The binder covers a largely helical surface of a bacterial DUF4332 domain-containing protein, where a cluster of acidic side chains lies beside a short glycine-containing loop and an exposed leucine.

Target sequence: MGNGTTRKRVIKYTEVKKKMATKKERTRSYPIKTIEGINKVHAGKLARVDIKTTGALLKHSITRRDREELAKKAGISKKLILEWANLSDLLRIKGVGEEYSDMLEEVGVDTVKELKMRNVGNLHPAIKNYCDKSRLVRKAPSQKQVASWITQAKVMKPMLKY

Starting nanobody (VHH): QVQLQESGGGLVQAGGSLRLSCAASGRLFSVKAMGWFRQAPGKEREFVAAIRIVGGITYDADSVKGRFAISRDNAKNTVYLQMNSLKPEDTAVYYCAAKLTRLDEFGEEDMNYWGQGTQVTVSS

Modelled complex:
Amino acid sequence: MGNGTTRKRVIKYTEVKKKMATKKERTRSYPIKTIEGINKVHAGKLARVDIKTTGALLKHSITRRDREELAKKAGISKKLILEWANLSDLLRIKGVGEEYSDMLEEVGVDTVKELKMRNVGNLHPAIKNYCDKSRLVRKAPSQKQVASWITQAKVMKPMLKY
Amino acid sequence: QVQLQESGGGLVQAGGSLRLSCAASGRLFSVKAMGWFRQAPGKEREFVAAIRIVGGITYDADSVKGRFAISRDNAKNTVYLQMNSLKPEDTAVYYCAAKLTRLDEFGEEDMNYWGQGTQVTVSS
């Protein structure tokens, strides 16, 4: 009997569970009403085709053909479907909620694809100027927050195809 | 939730001027444009003017071009409609509206929120 052998517990099940939970946190999804431009009528039309979350909208909007088919089935313009798919994609970024996703759209960052190509030194001043002029956003994000969003965009798996 | 409150309506003689105000409150971060519609008795509500929050690009209906000017005071979240050279056919209830999408379409169905309206009456 080896006294130098401590109680070795194998807790592999718990470690597997943690890895699975971490993997699932990469895909953020919110109630569809998180997108303020989606009114009650639009939400009803989307619900009829089983779209009740931003994740579901994004998954059904990946290609141009997907968006055209969804628009036809839901009775919603394809331009609105694309706009809301882009917002749903931006909402996948940690730290980007409904307020900041709308802000990014207004400073010309409509998509995750655009965000990953932006320079923080140019983007953060543009955001600050928008927040100062429009006064719609309660608190402008810091330069470090914007840099974090760009870094996340660069490593995220792309979903939307244009 | 966006709330819109119009003010400044009233009675004015033809050829006169009037300035309408629309104060916006609530969760404004999604507002992309604000504008004005009008509805004369027995007619459908029609577009008058709109302004984009970012960039301040304005849009005018042909019937009011050169006579009406829309502007925005960002500090007060207030949009104005300056109406000059008023005609009896400008008589209507004027509605403020807010748009929460980026589409460049300003039909009644494209607006997300509406004010209660203010009466403008232009007498001969």
């Amino acid at each position: 009997m080896g006294n130098g052998t401590t109680r070795k517990r194998v807790i592999k099940y718990t470690e597997v569970k943690k890895k699975m939970a971490t993997k699932k946190e990469r895909t953020r999804s919110y109630p569809i009403k998180t997108i303020e431009g989606i009114n009650k009528v639009h939400a009803g039309k989307l619900a009829r085709v089983d779209i009740k979350t931003t994740g579901a909208l994004l998954k059904h909007s990946i290609t141009r053909r997907d968006r055209e088919e969804l628009a036809k089935k839901a009775g919603i313009s394809k331009k609105l479907i694309l706009e809301w798919a882009n917002l749903s994609d931006l909402l996948r970024i940690k730290g980007v909620g409904e307020e900041y996703s709308d802000m990014l759209e207004e400073v010309g960052v409509d998509t995750v694809k655009e965000l990953k190509m932006r320079n923080v030194g140019n983007l953060h001043p543009a955001i600050k100027n928008y927040c100062d002029k429009s006064r719609l956003v309660r608190k402008a994000p810091s330069q470090k927050q914007v840099a974090s969003w760009i870094t996340q965009a660069k490593v995220m798996k792309p979903m939307l195809k244009y | 939730q966006v709330q819109l409150q119009e003010s400044g309506g009233g009675l004015v003689q033809a050829g006169g001027s009037l300035r309408l105000s629309c104060a916006a409150s609530g969760r404004l971060f999604s507002v992309k444009a604000m504008g004005w519609f009008r509805q004369a008795p027995g007619k459908e509500r029609e577009f008058v003017a709109a302004i984009r929050i970012v960039g301040g690009i304005t849009y005018d209906a042909d019937s009011v071009k050169g006579r009406f000017a829309i502007s925005r005071d960002n500090a007060k979240n207030t949009v104005y409609l300056q109406m000059n050279s008023l005609k009896p056919e400008d008589t209507a209830v004027y509605y403020c509206a807010a748009k929460l999408t980026r589409l460049d379409e300003f039909g009644e169905e494209d607006m997300n929120y509406w004010g209660q309206g203010t009466q403008v009456t232009v007498s001969s």

All structures here are modeled, and the effects on binding are computed estimates that no experiment has tested. Residues are numbered sequentially along each chain, not by an antibody scheme.

At the start, the binder's CDR1 meets the acidic cluster through Arg27 and Lys32, while CDR3 runs across target Gly37, Leu80 and Glu83. Each candidate is made from, and compared with, the best design so far, called the parent.

The first candidate, Leu100→Phe/Asn112→Thr, is predicted to bind far worse. In the parent's CDR3, Leu100 rests against target Glu36 and Asn112 hydrogen-bonds to the backbone of target Gly37. The variant cannot be placed reliably. A bulkier ring or the missing amide might disturb the fit against this loop, but that is only an inference, and neither replacement is kept.

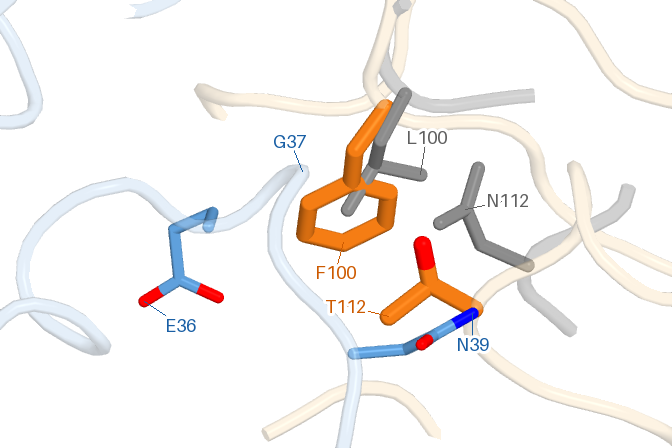
Leu100→Phe/Asn112→Thr near target Glu36, Gly37 and Asn39, with old side chains gray, new ones orange and target residues blue. Throughout, dashed lines are the polar contacts of just the one model drawn; a bond that most other predictions lack is treated as absent in the text.

Arg102→Lys/Asp110→Gln, both in CDR3, ranks higher and becomes the parent. Lys102 keeps the arginine's contacts with target Glu83, Glu105 and Asp110, and adds a hydrogen bond to the backbone of target Glu105. Binder position 110 makes no lasting contact before or after, although shedding a negative charge may help against an acidic surface. Either replacement could be responsible.

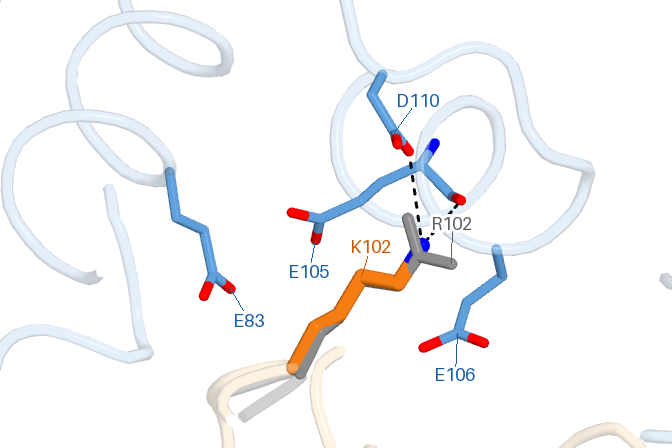
Arg102→Lys beside target Glu83, Glu105, Glu106 and Asp110.

Phe29→Leu/Asn112→His comes out about level, so the parent stays. In CDR1, Leu29 gives up the phenylalanine's packing against target Glu36 and Glu98 and reaches the more hydrophobic Met103, Tyr130, Leu136 and Val137. Binder His112 preserves the hydrogen bond to target Gly37. The new packing may be offset by losses elsewhere, including the salt bridge from binder Lys32 to target Glu106.

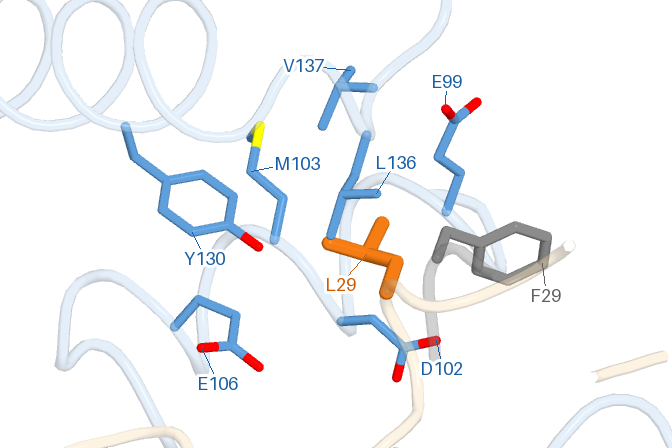
Phe29→Leu among target Glu99, Asp102, Met103, Tyr130, Leu136 and Val137.

With Ser30→Arg/Leu103→Val, predicted binding improves, and both replacements carry forward. In CDR1, Ser30 offers a hydrogen bond to target Asp102, whereas the longer, positive Arg30 forms salt bridges with target Glu36, Glu98 and Glu99. In CDR3, Val103 retains the leucine's packing against target Lys79 and Leu80 and gains a backbone hydrogen bond to Glu83. The pose also shifts, bringing binder Glu105 to target Ser77 and binder Glu109 to target Lys45. Charge matching and a reseated CDR3 may both contribute.

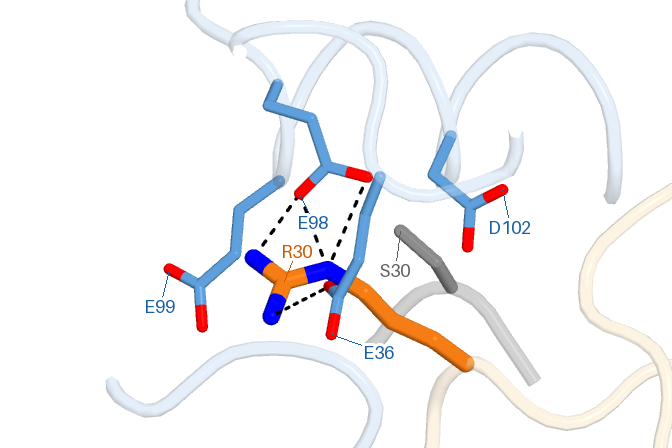
Ser30→Arg with target Glu36, Glu98, Glu99 and Asp102.

Thr101→Leu/Asn112→Arg is far inferior by the score and is dropped. The parent's Thr101, in CDR3, sits against target Gly37 and Leu80, and its Asn112 bonds to that same glycine. Both new side chains are larger, so crowding is plausible, but there is no dependable pose in which to check.

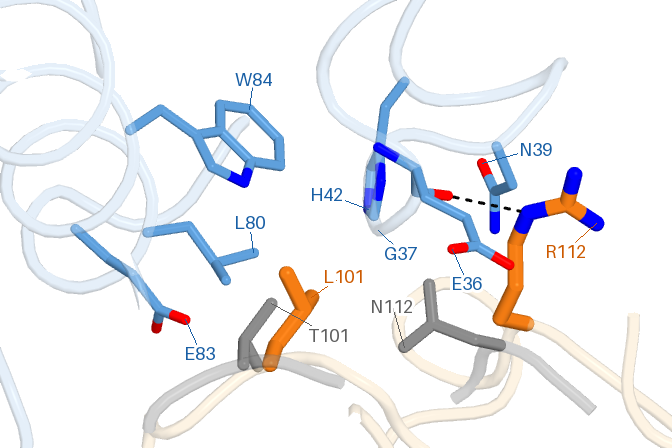
Thr101→Leu/Asn112→Arg near target Glu36, Gly37, Asn39, Leu80 and Trp84.

Arg30→Ser/Asn112→Ser ranks lower, leaving the parent in place. Ser30 trades the arginine's salt bridges for hydrogen bonds to target Glu36 and Asp102. The short Ser112 only grazes the target loop and loses the bond to Gly37. This agrees with a useful charge at binder position 30, though the loss at 112 could matter too.

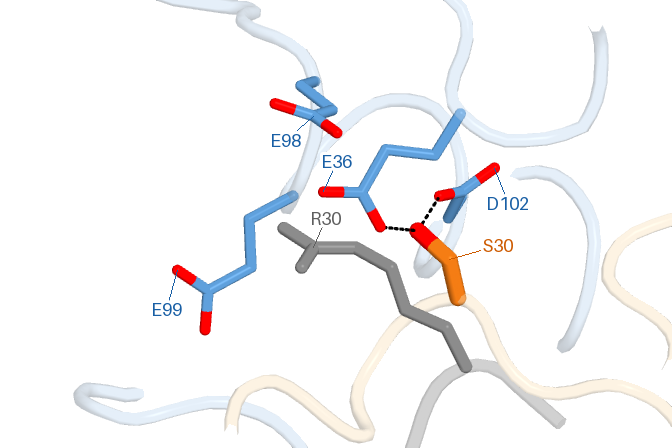
Arg30→Ser facing target Glu36, Glu98, Glu99 and Asp102.

A large drop in rank follows Thr101→Ala/Tyr113→Arg, and the pair is discarded. Ala101 loses the threonine's packing against target Gly37 and hardly reaches Leu80. At the end of CDR3, Tyr113 hydrogen-bonds to target Glu36, while Arg113 merely brushes it. A positive side chain near an acid does not necessarily form a salt bridge.

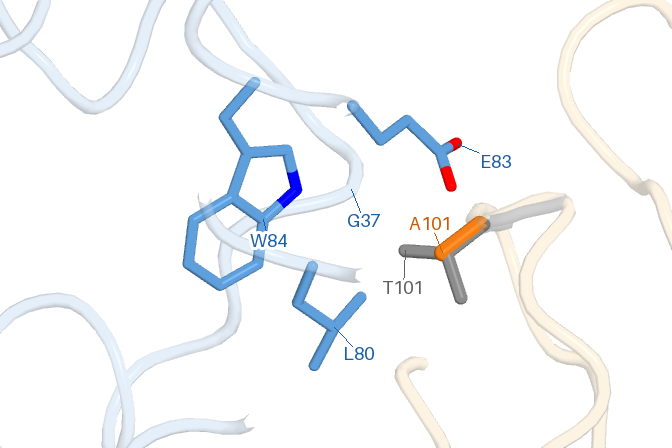
Thr101→Ala beside target Gly37, Leu80, Glu83 and Trp84.

Thr101→Val/Tyr113→Asn is also predicted to bind far worse and is set aside. Valine has nearly the shape of threonine, and it keeps the packing against target Gly37 and Leu80 while adding Trp84. Asn113, however, has no stable contact in place of the tyrosine's bond to target Glu36. Losing binder Tyr113 is a suspect in both candidates, but both also remove the hydroxyl of Thr101 and the contact between binder Leu100 and target Gly37.

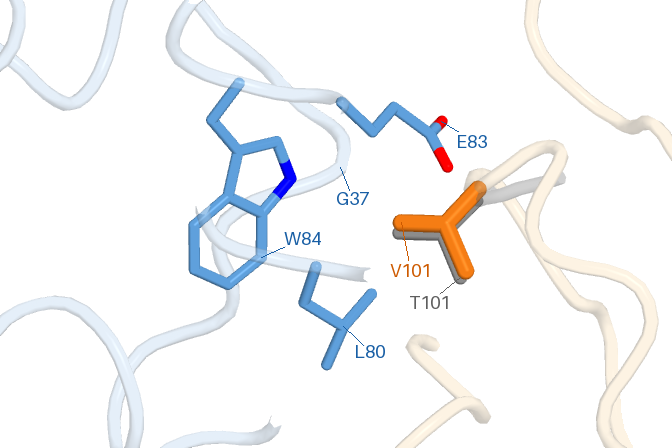
Thr101→Val with target Gly37, Leu80, Glu83 and Trp84.

The CDR3 pair Leu100→Asn/Met111→Gln ranks far lower and is not retained. Asn100 gains a hydrogen bond to the backbone of target Glu36 but gives up the leucine's packing against Gly37. Binder position 111 still bonds to target Asn39 through its own backbone, while binder Lys32 loses its salt bridge to target Asp102. Polar amides are costly to strip of water, which may outweigh the added bond.

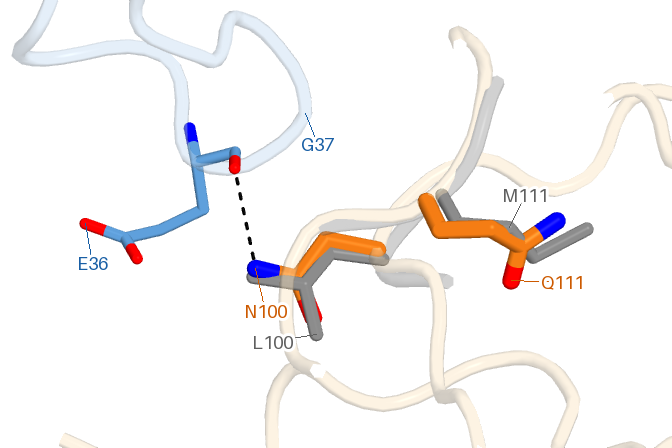
Leu100→Asn/Met111→Gln next to target Glu36 and Gly37.

Phe29→Tyr/Lys32→Arg, in CDR1, leaves the ranking essentially unchanged and is not adopted. Tyr29 keeps the ring's contacts with target Glu99 and Leu136 and adds Arg138. Arg32 bridges to target Asp102 and Glu106 just as lysine does, and also touches Leu136. These conservative replacements appear to do much the same work as the originals.

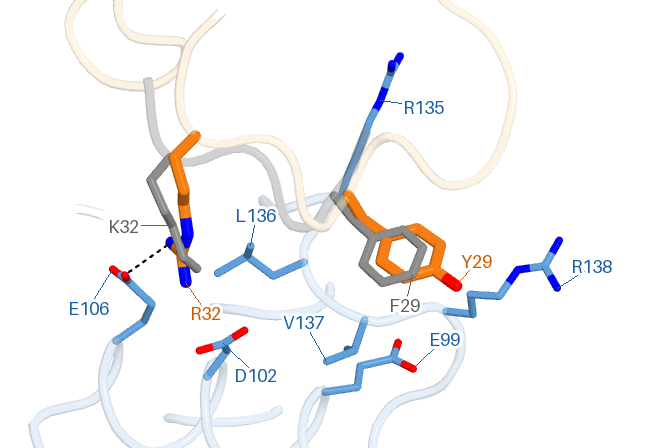
Phe29→Tyr/Lys32→Arg among target Glu99, Asp102, Glu106, Leu136 and Arg138.

By the score, Glu105→Lys/Asn112→Tyr is far inferior, so the parent holds. In its CDR3, Glu105 hydrogen-bonds to target Ser77 and Asn112 to target Gly37. No trustworthy pose emerges for the variant. The new lysine might be repelled by target Lys79, near Ser77, and the tyrosine might be too large for the space beside the loop.

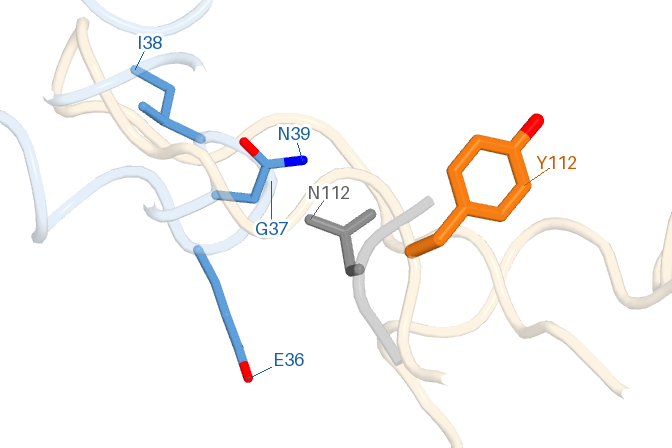
Asn112→Tyr laid onto the parent's pose, with target Glu36, Gly37, Ile38 and Asn39.

Leu28→Ile/Lys102→Arg is predicted to bind better and takes over as parent. Position 28 in CDR1 has no persistent target contact with either side chain. Arg102 keeps the lysine's contacts with target Glu83 and adds salt bridges to target Glu83, Asp102 and Glu106, plus a bond to the Asp102 backbone. Its broad guanidinium group suits a site ringed by acids. The opposite replacement was part of an earlier gain, so the preference may depend on the intervening pose shift, or the accompanying replacements may account for the difference.

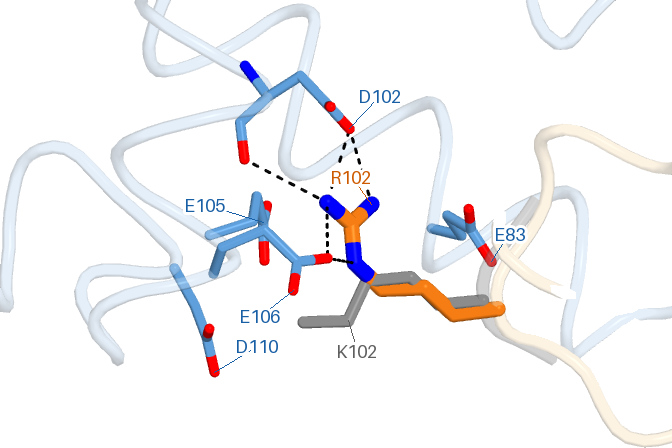
Lys102→Arg amid target Glu83, Asp102, Glu105, Glu106 and Asp110.

Arg30→His/Glu105→Ile falls far below the parent in rank and is rejected. Binder Arg30 bridges to target Glu36, Glu98 and Asp102, and binder Glu105 bonds to target Ser77. Histidine is shorter and mostly neutral, and an isoleucine side chain cannot hydrogen-bond. Both sites probably suffer, although the variant's placement is too uncertain to show it.

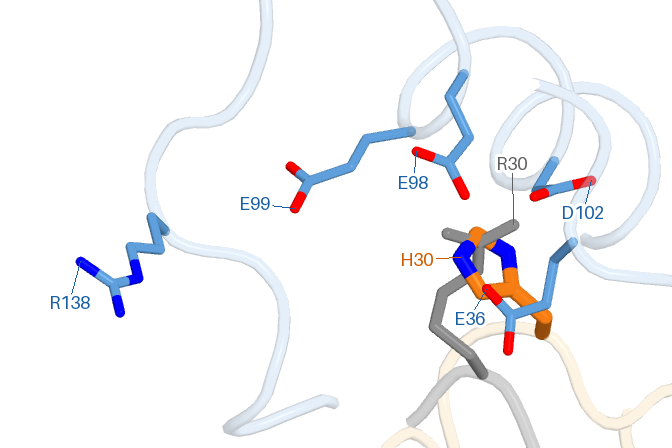
Arg30→His near target Glu36, Glu98, Glu99, Asp102 and Arg138.

For Phe29→Tyr/Arg102→Leu, the prediction is worse binding, and the parent remains. Leu102 retains the backbone hydrogen bond to target Glu83 and the packing against target Glu105, but none of the arginine's salt bridges. The binder's ring at 29 moves from target Arg138 to Leu136. Since Tyr29 was tolerated in an earlier pair, the lost charge is the likelier cause.

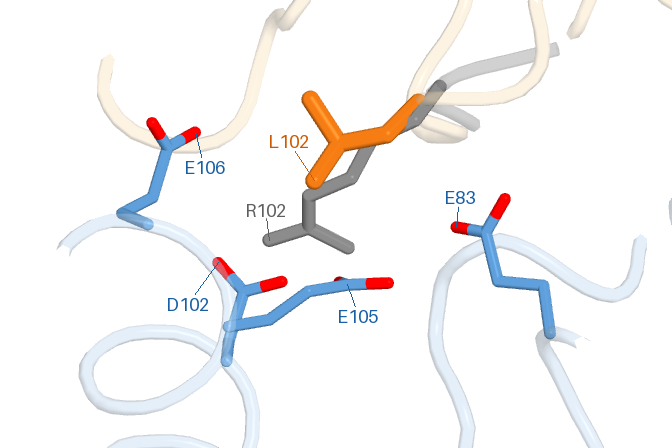
Arg102→Leu with target Glu83, Asp102, Glu105 and Glu106.

Arg102→Lys/Val103→Ile ranks far lower and goes no further. Lys102 bridges to target Asp110 in place of Glu83, Asp102 and Glu106. Ile103 still lies against target Lys79 and Leu80 but lacks the valine's backbone bond to Glu83, and binder Glu105 lets go of target Ser77. Leucine at 103 also lacked that backbone bond, suggesting that larger side chains keep CDR3 from settling as closely.

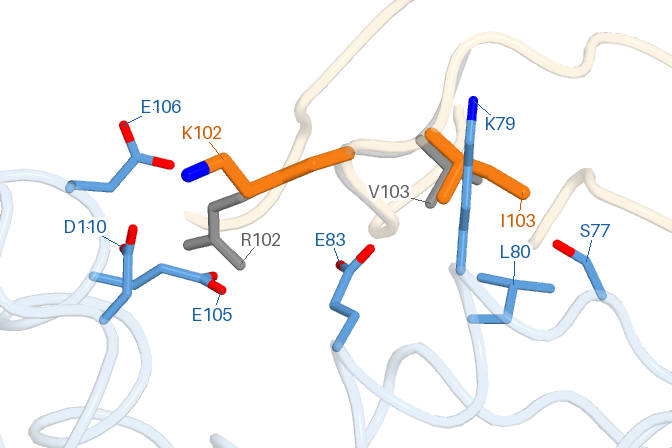
Arg102→Lys/Val103→Ile beside target Ser77, Lys79, Leu80, Glu83, Glu106 and Asp110.

Val103→Ser/Glu105→Ser is predicted to bind much worse, and neither replacement is kept. The serines remove the hydrophobic group that meets target Lys79 and Leu80 and the long side chain that reaches target Ser77. That could loosen this stretch of CDR3, but without a reliable pose the new contacts are unknown.

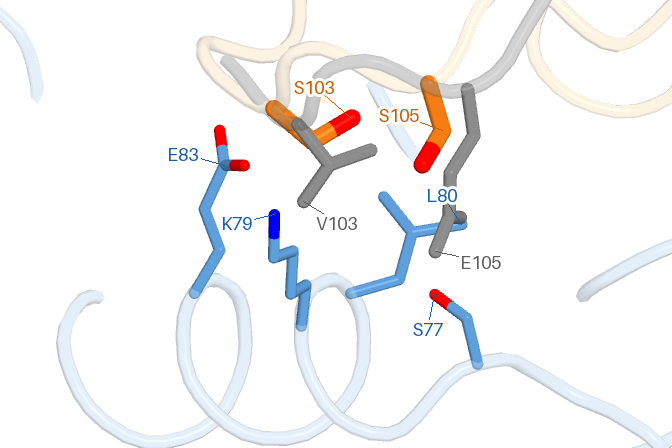
Val103→Ser/Glu105→Ser near target Ser77, Lys79, Leu80 and Glu83.

The best design overall carries Leu28→Ile/Ser30→Arg/Leu103→Val/Asp110→Gln, with position 102 back at its original arginine. It ranks far higher than the start, and its interface is predicted with confidence.

Final sequence: QVQLQESGGGLVQAGGSLRLSCAASGRIFRVKAMGWFRQAPGKEREFVAAIRIVGGITYDADSVKGRFAISRDNAKNTVYLQMNSLKPEDTAVYYCAAKLTRVDEFGEEQMNYWGQGTQVTVSS

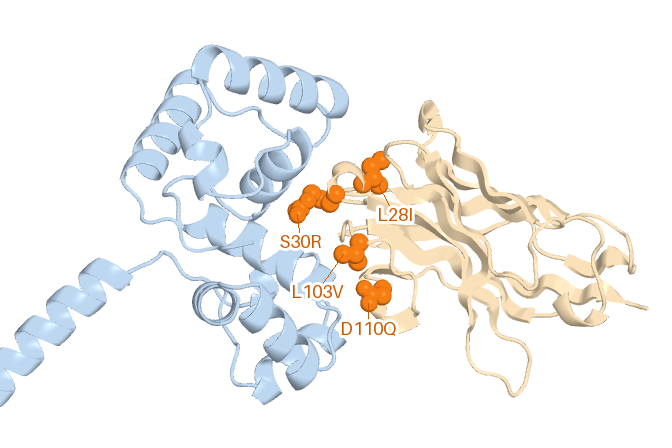
The final complex, with the target pale blue, the binder pale orange and side chains that differ from the start as orange spheres.

Against this target, the predictions favor long, positive side chains aimed at the acidic cluster. Binder Arg27 and Arg30 together cover target Glu36, Glu98, Glu99 and Asp102, while lysine or arginine at binder position 32 meets target Asp102 and Glu106. In the final pose, binder Arg102 links those last acids with target Glu83. Binder position 29 appears more forgiving, with leucine and tyrosine each turning up in a candidate level with its parent.

Elsewhere in CDR3, the predictions favor close fit: leucine at 100 and threonine at 101 against the target loop, and a compact valine at 103 against target Lys79 and Leu80. They also favor keeping binder Glu105 for target Ser77, Asn112 for the loop's backbone, and the neighboring Tyr113. Binder Glu109 and Met111 add backbone bonds to target Asn39, and Glu109 pairs with target Lys45.

The changes to avoid are removing the charge at binder position 30 or 102, adding much bulk beside the target loop, putting small or polar residues in place of the CDR3 packing residues, and adding positive charge indiscriminately. Because every candidate combines replacements, these preferences are inferences from pairs, and none is established for a single residue.